# Fitting an antibody to the acidic helices of a CdiI protein

How does an antibody grip a surface crowded with carboxylates? Burying them costs favourable contacts with water, so close packing has to be balanced with polar partners. This is the problem posed by a helical, glutamate-rich site on a CdiI immunity protein domain-containing protein from Gammaproteobacteria.

Target sequence: MNLKEHTERICSLLEHSSYEEEAESIQDMYYKVEHLETNHAERISALENLISRCHPRWLGDYYIAGLSYQEWTNLIASFKKKLLKEIKRSRN

Starting antibody Fv: VH: EVQLQESGPSLVKPSQTLSLTCSVTGDPDSTARWNWIRKFPGNKLEYMGYIDFLGNTYYSPSLKSRISITRDTSKNQHYLQLNSVTSEDTATYYCASSLVVDPVKMAYWGQGTTLTVSS VL: DIVMTQSHKFMSTSVGHRVSITCKASQDVRISLAWYQQKPGQSPKLLIYWASNRYTGVPDRFTGSGSGTDFTLTISNVQSEDLADYFCQQGRSRPFTFGGGTKLEIK

In silico complex, binder last:
């Protein structure tokens, strides 16, 4: 699952669980990731912002309809892994 | 070359249930959101709702008590059900694709199917 | 629901001229705004998404601009095939509502 597919899944699950404001905020950050040049400062800041959300006391603190806590935290961990790979490409 | 095609009846009587099918061919995005939109005789477009790749649905509040959107992923088909129709439901119905992160990037539309509600 | 208003239901222009079609949102939609073209007897076609990004294959004479509540679709060097209805749509808040449309006529 690539970074876009991870973002799609995270946002869909948040929207369905009534966390629409979080999903909107992630979509706003992901717009910058998708439409700015790889080394652009705002793109790097958006990636850092998304990475900071991948935390037990932020995204991990949501109750996601239809998923166990472990299933949700595994998705967050996979999302974080993809974000870290992407930001590494931006710094090269 | 993703293609969408609506099918269903062209005429339905008041109080009946409208049932439409959207058939998808080609190679659509695995995370696509499948929307239903209708266009009234006065050229006004109304967003009806969607079903996404997880099977999660959204229904516009004005239709929420009457609408149901379902899918059969093995057939690449999505279904619109609208209960208790009246003449106000006379419209051309479209299915269209989008993405969760791009809710208004509706790149692929069906040809539309016109439904008349008449006795 | 966020109401999308296209103040001009009809606009008329000539080939080679420039026309601007406007769309106003009742609430801030940031840049979550699309423009569609619908020719007679056809389905809507995506022109612009995220307020200013041209969809694949759309001629660069179509330009989207604006943010927040006020948006503009500008058609430069209008061609006879641009005869169509033009609709905006917001994607900030469900339901993802459409504007009332603007019919562009070529004289």
């Amino acid at each position: 699952m690539n970074l876009k597919e991870h973002t799609e899944r995270i946002c869909s699950l948040l929207e369905h669980s009534s966390y629409e404001e979080e999903a909107e905020s992630i979509q706003d950050m992901y717009y910058k990731v998708e439409h700015l040049e790889t080394n652009h400062a705002e793109r790097i800041s958006a990636l850092e912002n998304l990475i900071s959300r991948c935390h037990p006391r932020w995204l991990g603190d949501y109750y996601i309809a239809g998923l166990s806590y472990q299933e949700w935290t595994n998705l967050i961990a996979s999302f974080k892994k993809k974000l870290l790979k992407e930001i590494k490409r931006s710094r090269n | 070359e993703v293609q969408l095609q609506e099918s269903g009846p062209s005429l339905v009587k008041p109080s009946q249930t409208l049932s439409l099918t959207c058939s998808v061919t080609g190679d659509p995005d695995s995370t696509a959101r499948w929307n239903w939109i209708r266009k009234f005789p006065g050229n006004k477009l109304e967003y009806m709702g969607y079903i996404d790749f997880l099977g999660n649905t959204y229904y516009s509040p004005s239709l929420k008590s009457r609408i149901s959107i379902t899918r059969d992923t093995s057939k690449n088909q999505h279904y619109l059900q609208l209960n208790s129709v009246t003449s106000e439901d006379t419209a051309t119905y479209y299915c269209a694709s989008s993405l969760v992160v791009d809710p208004v990037k509706m790149a692929y539309w069906g040809q539309g199917t016109t439904l008349t509600v008449s006795s | 629901d966020i109401v999308m208003t296209q103040s001009h239901k009809f606009m008329s222009t000539s080939v080679g001229h420039r026309v601007s079609i406007t769309c106003k949102a009742s609430q801030d939609v940031r840049i979550s705004l699309a423009w569609y073209q619908q020719k007679p007897g056809q389905s809507p076609k995506l022109l612009i998404y995220w307020a200013s990004n041209r969809y694949t294959g759309v001629p660069d004479r179509f330009t989207g601009s604006g943010s927040g509540t006020d948006f503009t679709l500008t058609i430069s060097n209008v061609q006879s095939e641009d005869l169509a209805d033009y609709f905006c749509q917001q994607g900030r808040s469900r339901p993802f509502t459409f504007g009332g449309g603007t019919k562009l006529e070529i004289k």

All structures and effects on binding here are computed by a model, not measured. Numbering runs sequentially along each chain, and antibody residues are labelled heavy or light. Each mutant is built on, and compared with, the working design, meaning the best so far.

## 1. Heavy 101 and light 94

Changing heavy Val101 to Pro and light Arg94 to Leu puts the mutant far behind in the prediction. The valine rests against target Thr7, Glu8 and Tyr30 and hydrogen-bonds to Glu8 through its backbone, while the arginine pairs with target Glu20. Proline has no backbone NH and leucine no charge, so either could be costly, but the mutant yields no reliable pose to inspect.

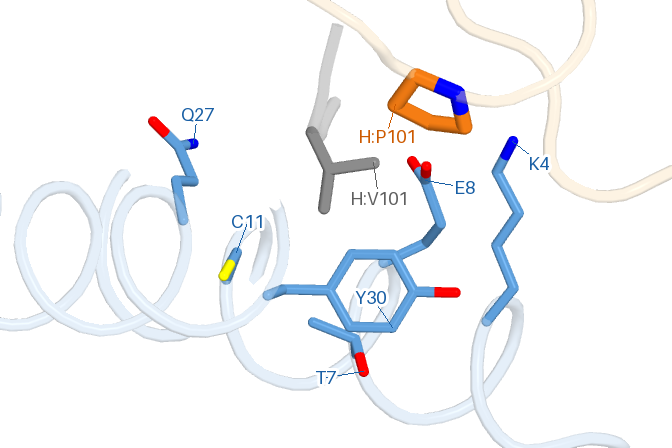
Heavy Val101 to Pro, overlaid on the earlier pose, with the old side chain gray, the new one orange and target residues, including Thr7, Glu8 and Tyr30, blue. Here and below, any dashes link polar atoms that lie close in one sampled model; only those that persist from model to model count as bonds in the text.

## 2. Heavy 100

Heavy Val100 to Ile comes out about level in the prediction and is not kept. Isoleucine retains the backbone bond to target Glu8 and the packing against Glu8 and Ser12, but gives up valine's contacts with Cys11 and Gln27. One extra carbon seems to buy nothing.

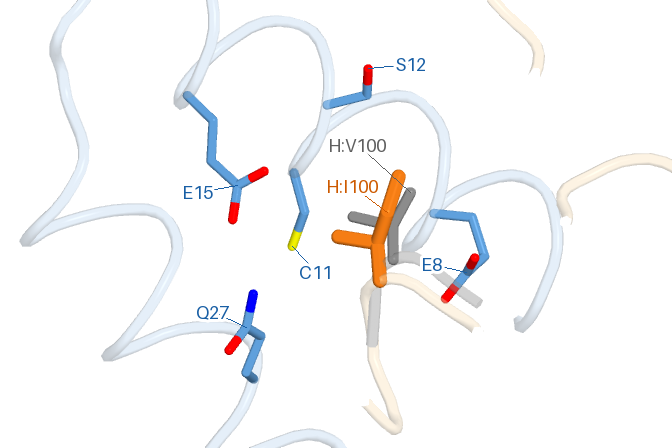
Heavy Val100 to Ile beside target Glu8, Cys11, Ser12 and Gln27.

## 3. Heavy 53 and light 30

With heavy Phe53 to Val and light Arg30 to Thr, the antibody is expected to be a much weaker binder. The original ring covers target Glu8 and Arg9, and the arginine forms a salt bridge with target Asp28. The shorter replacements plausibly fall short of these partners, although the mutant's placement is uncertain.

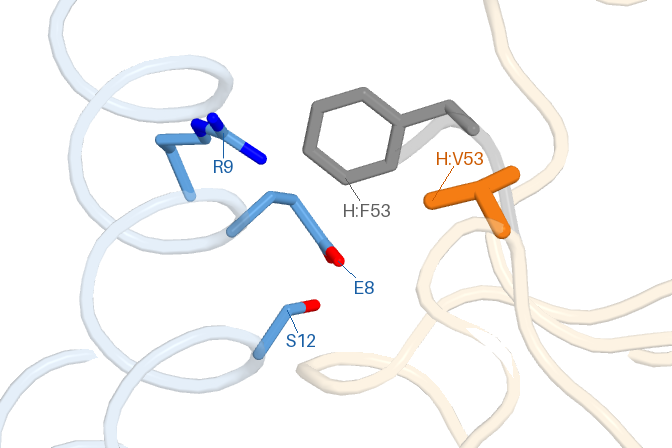
Heavy Phe53 to Val near target Glu8, Arg9 and Ser12.

## 4. Heavy 30 and 99

Heavy Ser30 to Thr with heavy Leu99 to Asp falls far behind in the prediction. The serine hydrogen-bonds to target Glu5, and the leucine lies against target Glu8. Adding negative charge beside that glutamate may be unfavourable in this setting, but without a dependable pose the cause remains open.

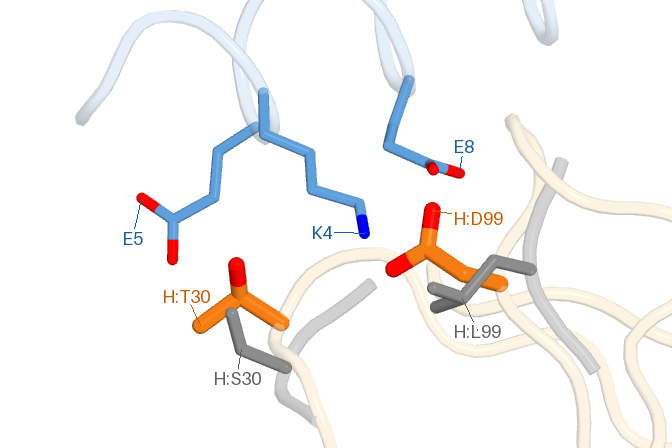
Heavy Leu99 to Asp and Ser30 to Thr, overlaid on the earlier pose, with target Lys4, Glu5 and Glu8.

## 5. Heavy 33 and 102

A much weaker binder is expected from heavy Arg33 to Tyr plus heavy Asp102 to Asn. The replacements remove the charges behind two salt bridges, to target Glu15 and Lys4 respectively. Any relief of the aspartate's repulsion from target Glu34 apparently fails to compensate, and no trustworthy pose emerges.

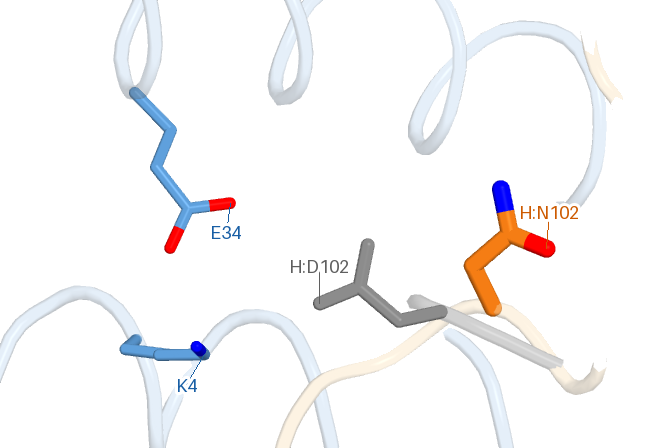
Heavy Asp102 to Asn, overlaid on the earlier pose, with target Lys4 and Glu34.

## 6. Heavy 56

Heavy Asn56 to Phe comes out ahead in the prediction. Asparagine at this CDR-H2 position touches only target His16, whereas phenylalanine spreads across Ser12, Leu13 and His16. This patch carries no carboxylate, so a ring can probably bury it cheaply. The mutant becomes the working design.

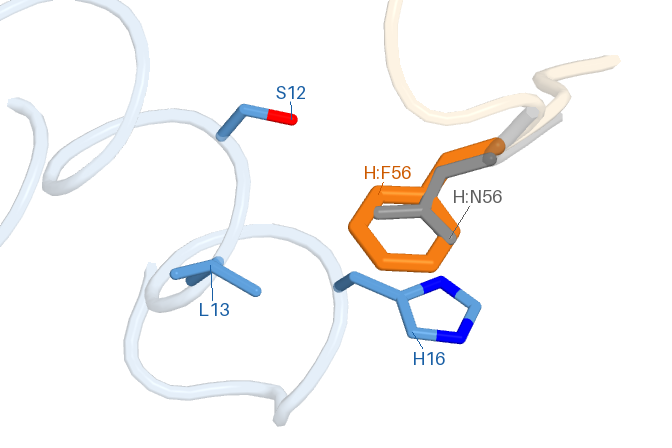
Heavy Asn56 to Phe beside target Ser12, Leu13 and His16.

## 7. Heavy 99 and 102

Pairing heavy Leu99 to Asp with heavy Asp102 to Thr leaves predicted binding about the same. Heavy Asp99 forms a salt bridge with target Lys4 but sits close to the like charge of Glu8. The threonine removes a negative charge near target Glu34, which it only grazes. These effects may cancel, since the loop's net charge is unchanged, unlike in mutant 4. Neither replacement is kept.

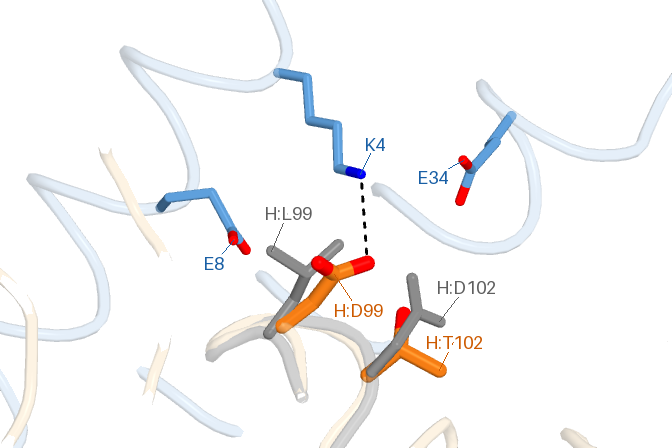
Heavy Leu99 to Asp and Asp102 to Thr with target Lys4, Glu8 and Glu34.

## 8. Heavy 33 and 54

The prediction places heavy Arg33 to Asn with heavy Leu54 to Phe far behind. Phenylalanine adds target Ser12 to leucine's contacts with Arg9 and Leu13, but asparagine loses the salt bridge to target Glu15 and finds no lasting partner. Together with mutant 5, this suggests that heavy Arg33 matters, though neither mutant isolates it.

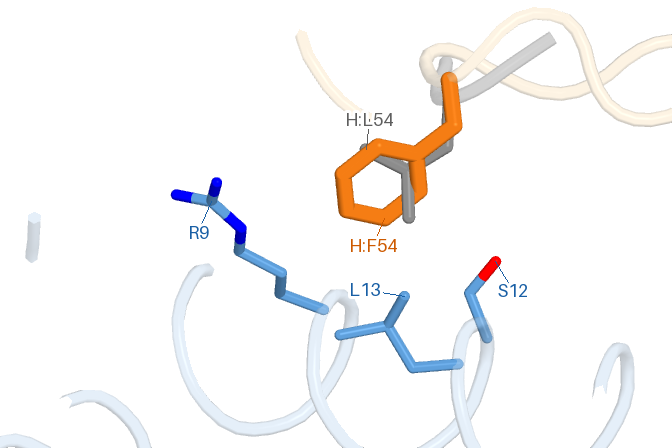
Heavy Leu54 to Phe near target Arg9, Ser12 and Leu13.

## 9. Heavy 101 and light 53

Heavy Val101 to Ser with light Asn53 to Val is expected to give a weaker binder. Serine keeps the backbone bond to target Glu8 and adds a side-chain bond, but surrenders packing against Thr7, Glu8, Gln27 and Tyr30. Light Val53 gains packing against target Tyr31. The nonpolar contact lost from CDR-H3 seems to outweigh both gains.

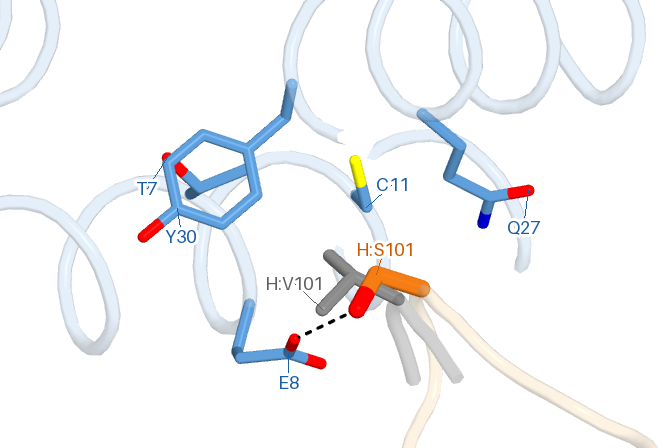
Heavy Val101 to Ser among target Thr7, Glu8, Gln27 and Tyr30.

## 10. Heavy 99 and light 30

Heavy Leu99 to Asn and light Arg30 to Lys together move ahead in the prediction. Asparagine stays against target Glu8 and now hydrogen-bonds to it, as does heavy Thr31. Lysine preserves the salt bridge to target Asp28. A neutral donor plausibly suits a carboxylate better than leucine does, but the two effects cannot be separated. Both replacements join the working design.

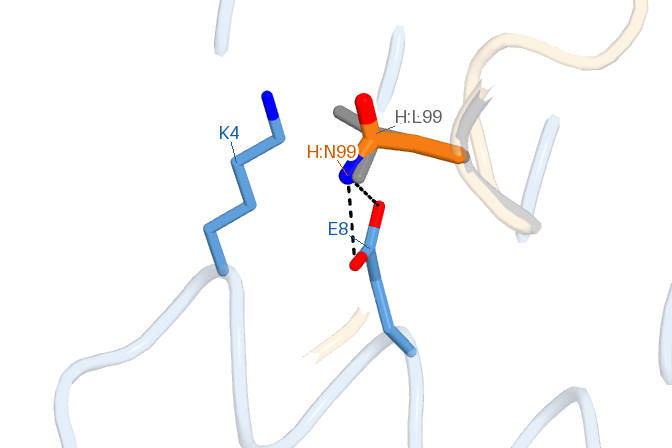
Heavy Leu99 to Asn beside target Lys4 and Glu8.

## 11. Heavy 52 and 99

Changing heavy Asp52 to Pro and heavy Asn99 to Met is expected to weaken binding greatly. Proline drops the hydrogen bond to target Ser12, and methionine lies against target Lys4 and Glu8 without asparagine's hydrogen bond. Heavy Ser30 and Thr31 lose their bonds too, suggesting a wider disturbance of the polar network.

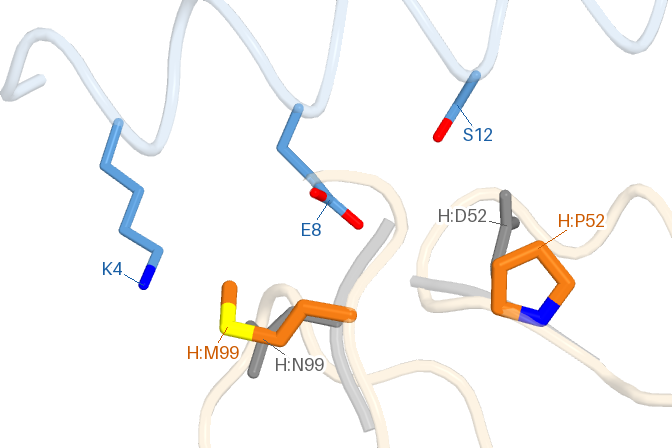
Heavy Asn99 to Met and Asp52 to Pro with target Lys4, Glu8 and Ser12.

## 12. Heavy 30 and light 50

The prediction hardly moves for heavy Ser30 to Ala with light Trp50 to Tyr. Alanine forfeits the hydrogen bond to target Glu5, while tyrosine takes over tryptophan's packing against target Tyr31. That bond appears dispensable and the smaller ring adequate, but the working design stays unchanged.

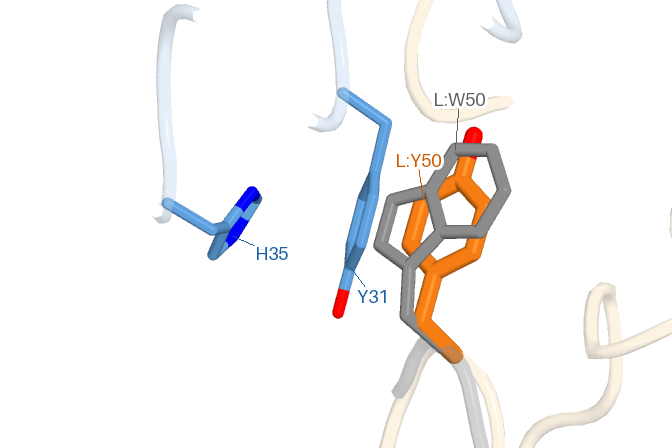
Light Trp50 to Tyr near target Tyr31 and His35.

## 13. Heavy 30 and 56

Heavy Ser30 to Gly with heavy Phe56 to Ile lands far behind in the prediction. Isoleucine reaches only target His16, losing the ring's contacts with Ser12 and Leu13, and glycine loses the bond to target Glu5. Since mutant 12 tolerates losing that bond, reduced packing or glycine's flexibility is the likelier cause.

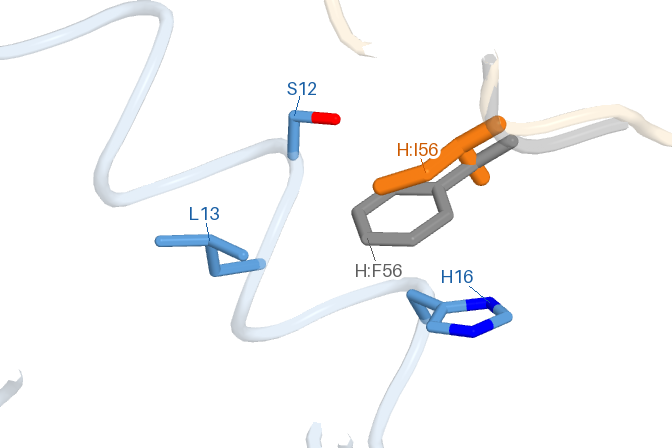
Heavy Phe56 to Ile beside target Ser12, Leu13 and His16.

## 14. Heavy 100 and light 50

With heavy Val100 to Arg and light Trp50 to Ile, a weaker binder is expected. Arginine gains a salt bridge to target Glu15 but loses valine's packing against Glu8 and Ser12, while isoleucine still meets target Tyr31. Heavy Thr31, Asp52 and Phe53 each lose a contact, so the new charge pair may come at the expense of the surrounding fit.

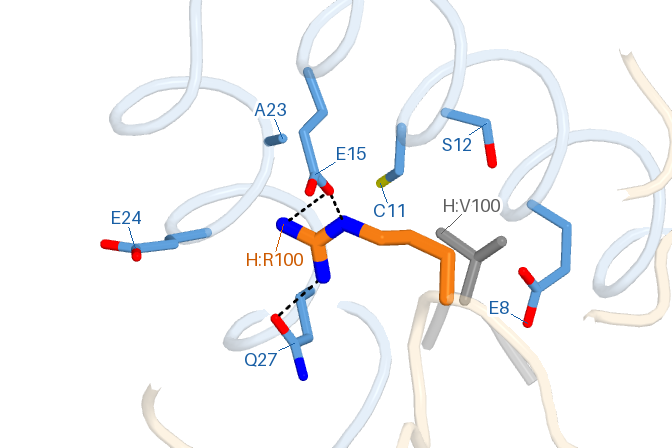
Heavy Val100 to Arg among target Glu8, Cys11, Glu15 and Gln27.

## 15. Heavy 100 and light 32

Heavy Val100 to Tyr with light Ser32 to Tyr is expected to make a stronger binder. Heavy Tyr100 keeps the backbone bonds to target Glu8 and Gln27, packs against Cys11, Glu15, Ala23 and Gln27, and hydrogen-bonds to the backbone of Ala23 and Glu24. Where serine had no steady partner, light Tyr32 leans on target Gln27 and bonds to Asp28.

A ring tipped with a hydroxyl seems well suited to filling space on such a polar surface, though either tyrosine could account for the gain. Both are carried forward, despite a few contacts lost elsewhere.

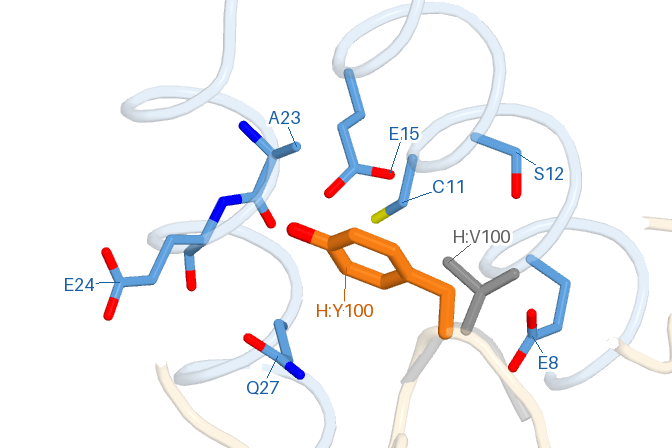
Heavy Val100 to Tyr among target Cys11, Glu15, Ala23, Glu24 and Gln27.

## 16. Heavy 52 and 100

Heavy Asp52 to Glu with heavy Tyr100 to Val comes out behind in the prediction. Glutamate hydrogen-bonds to target Ser12, which the aspartate now only brushes. Valine returns to packing against target Glu8, Cys11 and Ser12, abandoning Glu15, Ala23 and Glu24. This supports a role for tyrosine's reach, although the glutamate may carry its own cost.

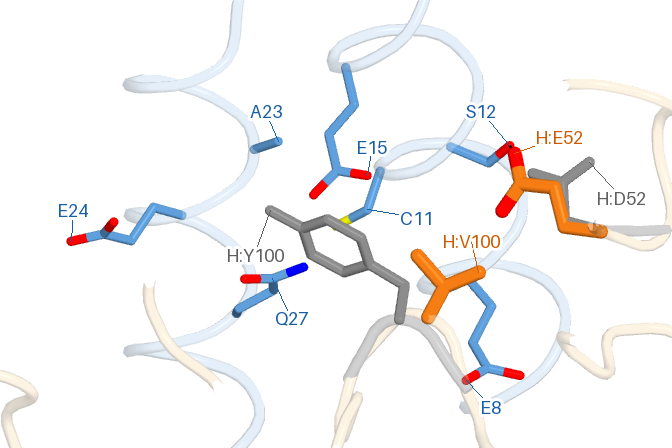
Heavy Tyr100 to Val and Asp52 to Glu with target Ser12, Glu15, Ala23 and Glu24.

## 17. Heavy 52 and light 32

Predicted binding is much weaker after heavy Asp52 to Gly and light Tyr32 to Asp. Neither new residue holds a target contact. The tyrosine's contacts with target Gln27 and Asp28 vanish, as do light Lys30's salt bridges to target Glu24 and Asp28. This acidic patch probably repels the added carboxylate, and glycine may also loosen CDR-H2.

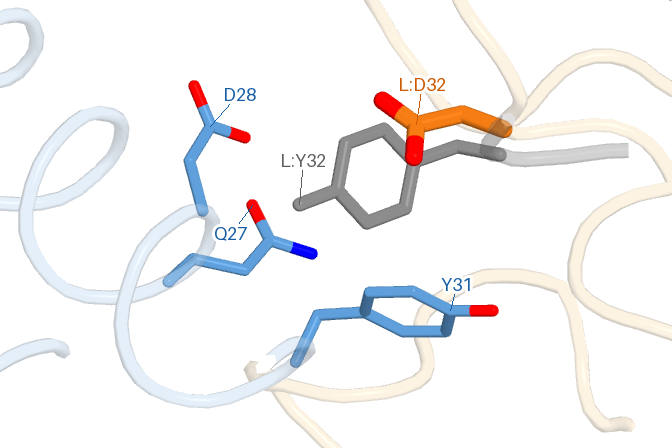
Light Tyr32 to Asp near target Gln27, Asp28 and Tyr31.

## 18. Heavy 54 and light 32

Heavy Leu54 to Asp with light Tyr32 to Ser trails far behind in the prediction. The leucine packs against target Ser12 and Leu13, where a charge is probably costly to bury, and serine lacks tyrosine's reach toward target Gln27 and Asp28. The mutant's pose is too uncertain to confirm either idea.

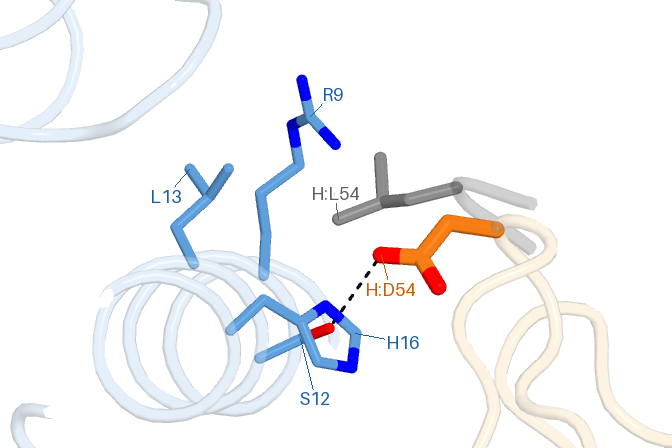
Heavy Leu54 to Asp near target Arg9, Ser12, Leu13 and His16.

## What this target wants from a binder

The best design is mutant 15, carrying heavy Phe56, Asn99 and Tyr100 with light Lys30 and Tyr32. It comes out far ahead of the start in the prediction, with a confidently modelled interface.

Final sequence: VH: EVQLQESGPSLVKPSQTLSLTCSVTGDPDSTARWNWIRKFPGNKLEYMGYIDFLGFTYYSPSLKSRISITRDTSKNQHYLQLNSVTSEDTATYYCASSNYVDPVKMAYWGQGTTLTVSS VL: DIVMTQSHKFMSTSVGHRVSITCKASQDVKIYLAWYQQKPGQSPKLLIYWASNRYTGVPDRFTGSGSGTDFTLTISNVQSEDLADYFCQQGRSRPFTFGGGTKLEIK

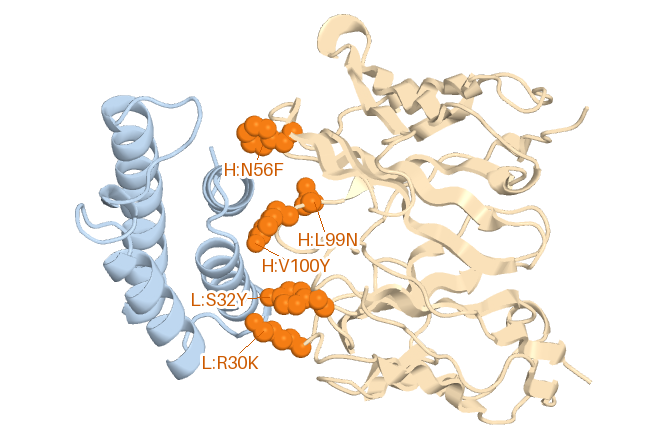
The final complex, with the target pale blue, the antibody pale orange and side chains that differ from the start as orange spheres.

The predictions favour an interface centred on CDR-H3, with backbone bonds from heavy 100 and 101 to target Glu8 and Gln27. The preferred side chains are a neutral amide at heavy 99, a far-reaching tyrosine at heavy 100 and a compact nonpolar valine at heavy 101. Alongside, hydrophobic residues at heavy 53, 54 and 56 cover the target helix from Glu8 to His16. Phenylalanine at heavy 56 is the only gain traced to a single replacement, although it finally packs only against target His16.

For the target's acids, the predictions favour positive charges and hydrogen-bond donors: heavy Arg33 and light Arg94 around target Glu15 and Glu20, and light Lys30, Tyr32 and Arg92 around target Glu24 and Asp28. Heavy 30 and light 50 appear to tolerate modest changes.

The warnings come from paired replacements and are therefore less certain. The predictions discourage removing those positive charges, shrinking the rings at heavy 53 and 56, putting proline at heavy 52 or 101, and placing aspartate at heavy 54 or light 32.